The target was the transcription modulator YdgT from Salmonella paratyphi A.

Target sequence: MTVQDYLLKFRKISSLESLEKLFDHLNYTLTDDMDIVNMYRAADHRRAELVSGGRLFDVGQVPQSVWRYVQ

Starting binder sequence: QKEEEFQRRAAEKAIEVFKRHPFDETSQKLLERLKEKAEKGPVPTSVLDAILVYIMEQSFKKPEDAEKMSPEEKIAFLKSL

Structure prediction before any mutation:
């Protein structure tokens, strides 16, 4: 699955708490290295969206200033 | 042979970057998986490319440039971190 594919899955979630639970589950269950890296990238992107009040950004278009608020 | 040399060097440099720049707890989980894979043999170039883009996203927020880099440029970028 691509970064965009995982991002669309994560966009069904509206809280950081729920996002981290799904991330931990996928991190435990995924075995393909590319899926794992793409999932990590998508999770970071979704964290940025959620700390921006749920604003949606295209992949690669998260403003640099937003990343200051992602833990 | 050159592919395996790139794979080995890139994996070693990525591990060094994560150790020097832990970024966050999530990044440390990826480091542990990379270490595990590198111990079992060469890490596929496609995986290393994706890890490089991940590192660029954490460091410089310019992921598109990493996908166009030559193997030597990718290693040089990792060394600059």

All structures and outcomes described here were computational predictions, and none was measured experimentally.

The first variant, p.Arg33Asn, ranked far lower than the starting design, which remained the incumbent. From binder helix 2, Arg33 had hydrogen-bonded to the backbone of target Asn27 and Leu30 and rested against target Ile36. The mutant could not be placed reliably on the target, plausibly because asparagine was too short to reach those partners.

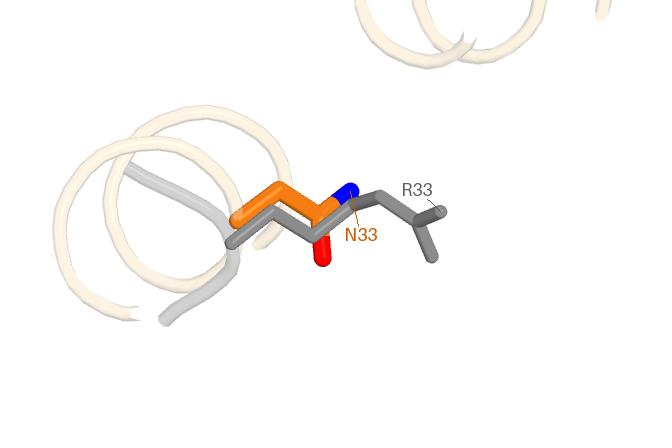
Close-up of p.Arg33Asn with the old binder overlaid on the new pose; old side chains are gray, new ones orange and target residues, where drawn, blue. In every panel, a dashed line is a polar contact in that particular model; the text goes by what most predictions agree on, which may be fewer bonds.

Combining p.Lys29Tyr with p.Lys61Met was predicted to weaken binding greatly. Binder Lys29, in helix 2, had formed a salt bridge with target Asp24 and lain against target Tyr40, while the binder's loop residue Lys61 had touched target Trp67. No dependable binding mode emerged, and the loss could not be assigned to either mutation alone.

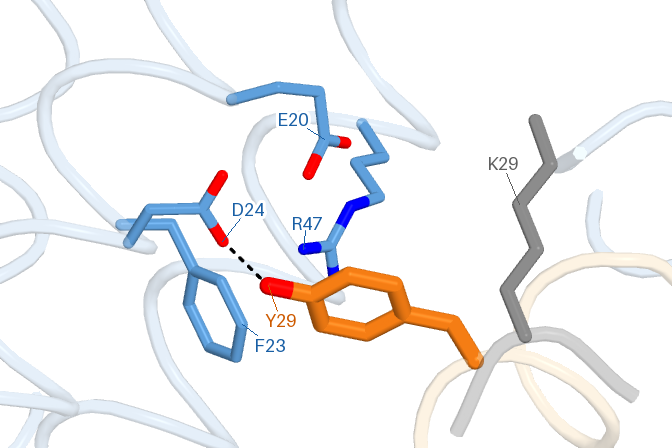
The p.Lys29Tyr site, with the old binder overlaid on the new pose, beside target Glu20, Phe23, Asp24 and Arg47.

The variant carrying p.Thr26Val and p.Val53Tyr also ranked far lower. Binder Thr26 in helix 2 had contacted target Phe23 and Tyr40, and binder Val53 in helix 3 had leaned on target Arg41. Losing a hydroxyl at the first site or adding a bulky ring at the second might have been responsible, but the modelled complex was too uncertain to tell.

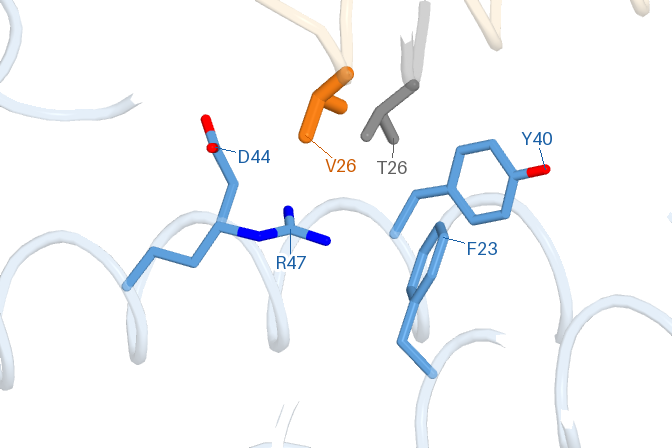
The p.Thr26Val site with target Phe23, Tyr40, Asp44 and Arg47.

Together, p.Ser46Lys and p.Val53Glu lowered the ranking. Binder position 46, in helix 3, only grazed target Met34 with either side chain, whereas binder Glu53 replaced valine's packing against target Arg41 with a salt bridge. Contacts gained elsewhere, with target Asp44, Gln64 and Trp67, left the decline unexplained, although an exposed ion pair often yields little once the cost of displacing water is paid.

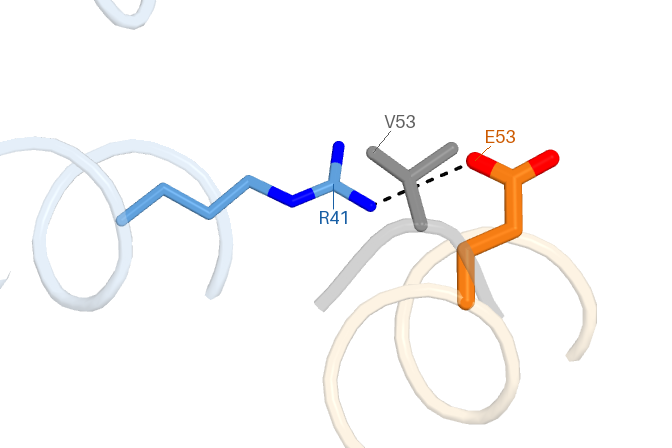
The p.Val53Glu site with target Arg41.

The pair p.Asp24Asn and p.Lys29Ile was predicted to strengthen binding greatly, and this variant became the incumbent. The binder's loop residue Asp24 had sat near the like charge of target Asp44. Neutral Asn24 instead hydrogen-bonded to that carboxylate and contacted target Val70 and Gln71. Binder Ile29 gave up the salt bridge to target Asp24 but lay against both Phe23 and Tyr40 of the target, and binder Glu25 gained a main-chain hydrogen bond with target Gln71. Relief of repulsion and better nonpolar packing were both plausible causes, though neither was isolated.

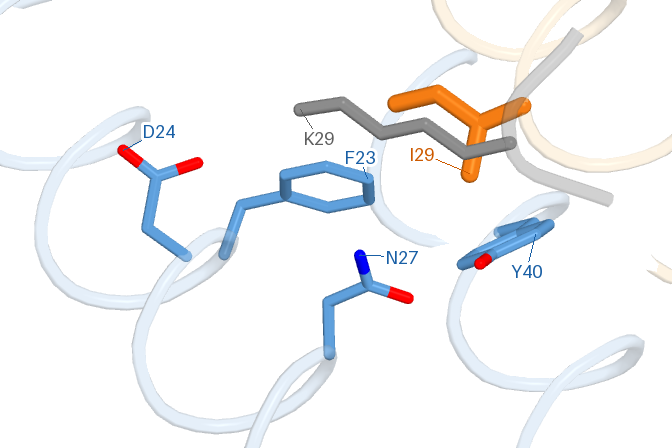
The p.Lys29Ile site with target Phe23, Asp24, Asn27 and Tyr40.

On this background, p.Leu30Thr with p.Pro63Gln ranked far lower. Binder Leu30 in helix 2 had packed against target Tyr40, and the binder's loop residue Pro63 against target Gly60. The prediction gave no trustworthy arrangement of the two chains. The shorter, more polar threonine may have covered the aromatic ring poorly, or removing proline may have loosened the loop.

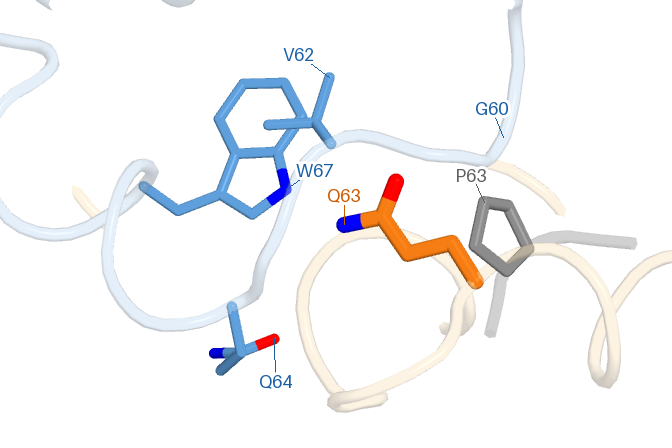
The p.Pro63Gln site, with the old binder overlaid on the new pose, beside target Gly60, Val62, Gln64 and Trp67.

Introducing p.Ala50Met and p.Val53Asp left the ranking essentially unchanged, and the incumbent was retained. In binder helix 3, Met50 kept alanine's contacts with target Met34 and Val37 and also reached target Asn38, while binder Asp53 made only marginal contact with target Arg41. A gain and a loss may have cancelled, or both mutations may have mattered little.

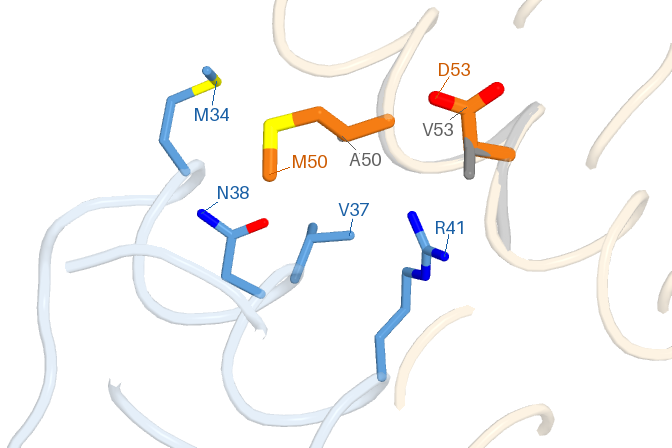
The p.Ala50Met and p.Val53Asp sites with target Met34, Val37, Asn38 and Arg41.

Predicted binding weakened sharply with p.Asn24Arg and p.Ile29Tyr. Binder Arg24 formed a salt bridge with target Glu20 and hydrogen bonds to the backbone of target Val70 and Gln71, but it lost the bond to target Asp44 and brought its positive charge near target Arg47. Binder Tyr29 kept both aromatic partners and added target Asn27, while binder Glu25 lost its hold on target Gln71. Renewed charge repulsion was one possible cause. Excess bulk was another, since both variants containing Tyr29 had fared badly.

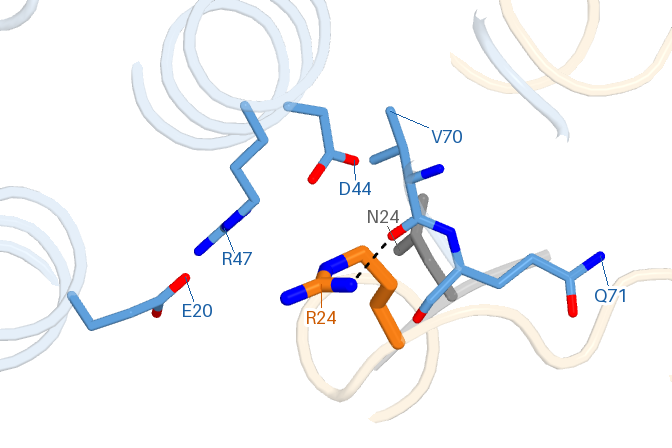
The p.Asn24Arg site with target Glu20, Asp44, Arg47, Val70 and Gln71.

The single mutation p.Leu30Met ranked lower than the incumbent. Methionine still touched target Tyr40, but binder Tyr54 no longer did, and binder Asn24 and Glu25 lost packing against target Val70 and Gln71, respectively. Leucine's branched shape thus seemed to support the surrounding interface better than a flexible chain of similar size.

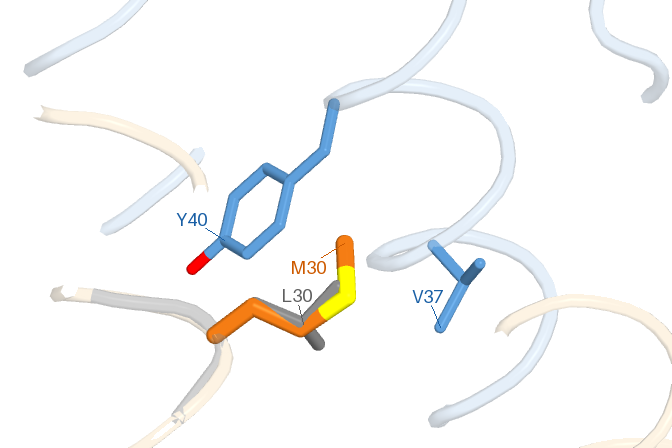
The p.Leu30Met site with target Val37 and Tyr40.

In binder helix 3, p.Tyr54Phe was predicted to weaken binding. Tyrosine had lain against target Tyr40, Arg41 and Asp44 and hydrogen-bonded to the last of these, whereas phenylalanine retained only the Arg41 contact. The hydroxyl probably both engaged the carboxylate and positioned the ring. A new hydrogen bond from binder Thr26 to target Asp44 apparently did not compensate.

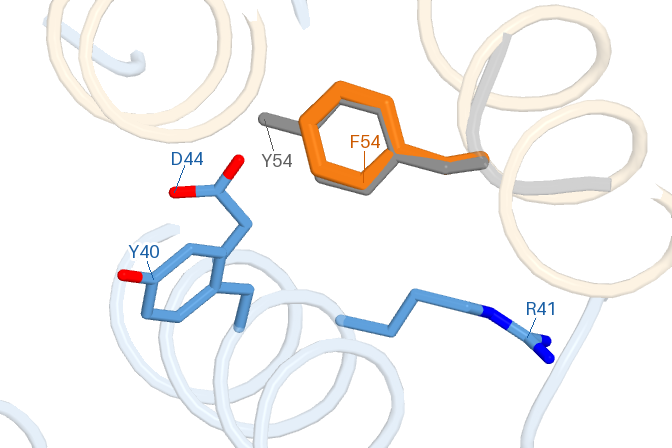
The p.Tyr54Phe site with target Tyr40, Arg41 and Asp44.

A slightly lower ranking followed p.Val53Glu with p.Phe60Leu. Binder Glu53 again traded packing for a salt bridge with target Arg41, and Leu60, at the end of binder helix 3, only brushed target Gln64, against which phenylalanine had rested. Among other shifts, binder Arg33 lost its hydrogen bond to the backbone of target Asn27. The small cost could not be apportioned, but neither variant with the Glu53 ion pair had improved on its incumbent.

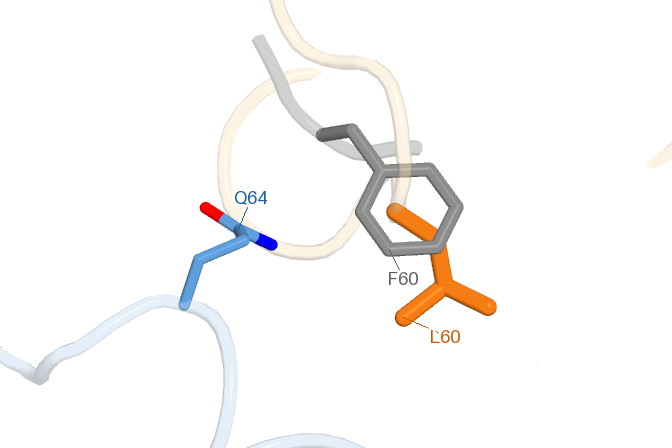
The p.Phe60Leu site, with the old binder overlaid on the new pose, beside target Gln64.

The variant with p.Ala50Gly and p.Phe60Tyr ranked slightly higher, and both mutations were carried forward. Binder Ala50 had packed against target Met34 and Val37, whereas glycine only skimmed target Val37 and Arg41. Binder Tyr60 lost phenylalanine's contact with target Gln64 and found no consistent partner. These diminished contacts did not explain the gain.

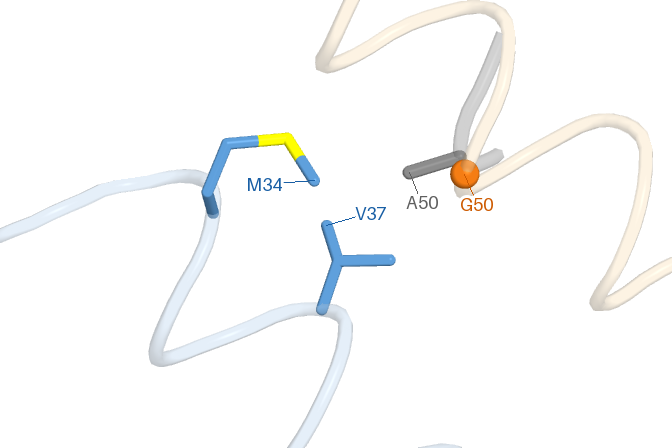
The p.Ala50Gly site with target Met34 and Val37.

Adding p.Lys61Gly was predicted to strengthen binding slightly, giving a new incumbent. Binder Lys61 had by then no persistent target contact, while glycine lightly touched target Gly60, Val62, Gln64 and Trp67. Binder Glu57 gained packing against target Trp67, although binder Ile51 lost contact with target Val37. Removing an unengaged side chain may have let the loop settle closer to the target.

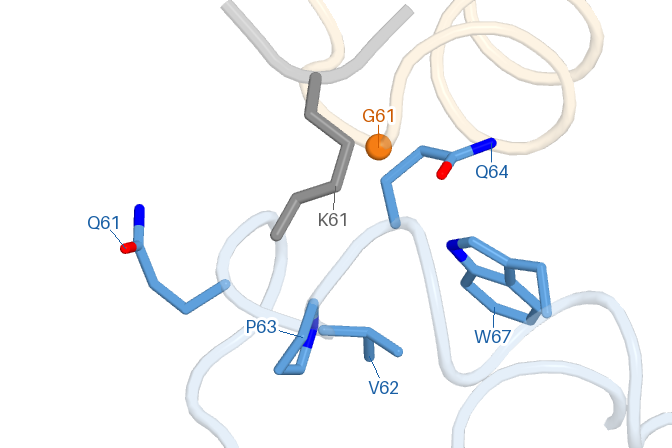
The p.Lys61Gly site with target Gln61, Val62, Pro63, Gln64 and Trp67.

With p.Tyr54His, the design ranked far lower. Histidine scarcely reached target Asp44, losing tyrosine's hydrogen bond to it and the packing against target Tyr40 and Arg41. Taken with the phenylalanine result, this suggested that the site needed both the larger ring and a hydrogen-bond donor at its tip.

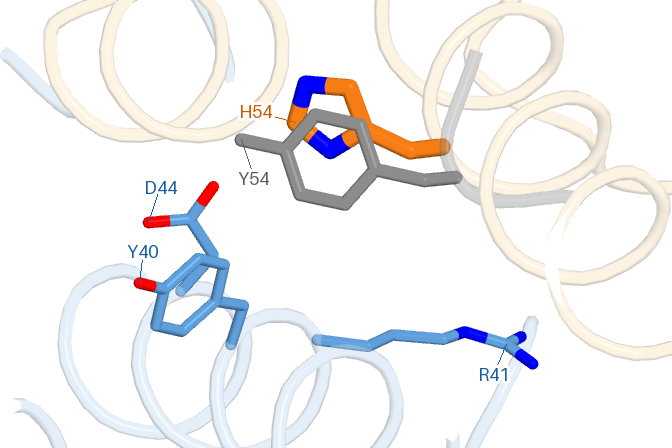
The p.Tyr54His site with target Tyr40, Arg41 and Asp44.

The best design overall carried p.Asp24Asn, p.Lys29Ile, p.Ala50Gly, p.Phe60Tyr and p.Lys61Gly. It ranked far higher than the starting design, and its interface was predicted with confidence.

Final binder sequence: QKEEEFQRRAAEKAIEVFKRHPFNETSQILLERLKEKAEKGPVPTSVLDGILVYIMEQSYGKPEDAEKMSPEEKIAFLKSL

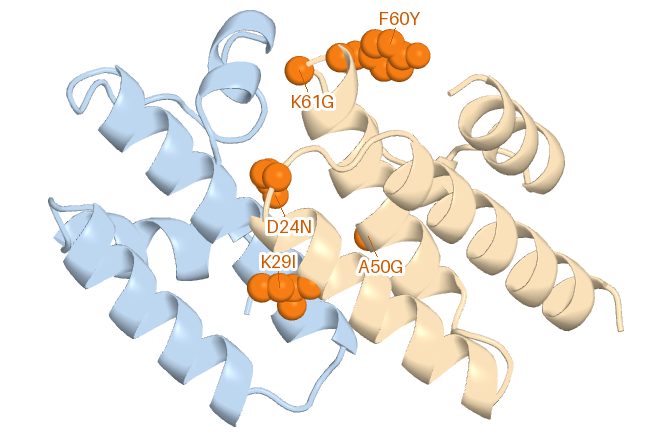
The whole final complex, with the target pale blue, the binder pale orange and the side chains that differ from the start as orange spheres.

The predictions favored a binder that covered target Phe23 and Tyr40 and offered neutral hydrogen-bond donors to target Asp44. Binder Thr26, Ile29 and Leu30 supplied the cover, and binder Asn24, Tyr54 and Gln58 the donors. Single mutations gave the clearest support for a long arginine at binder position 33, a branched leucine at 30 and tyrosine at 54, with a slight preference for glycine over lysine at 61. Binder Asn24 and Ile29 were supported as a pair. Salt bridges from binder Lys37 to target Asp33 and from binder Glu57 to target Arg41 were present in the final model but never tested, and binder position 50 tolerated both small and larger residues.

The predictions argued against shortening binder Arg33, reshaping Leu30 or removing the Tyr54 hydroxyl. Less directly, paired mutations counted against either charge at binder position 24, which lay within reach of target Asp44 and Arg47, and against tyrosine at binder positions 29 and 53. They also showed no advantage in replacing binder Val53 with an acidic residue, even when it formed a salt bridge with target Arg41.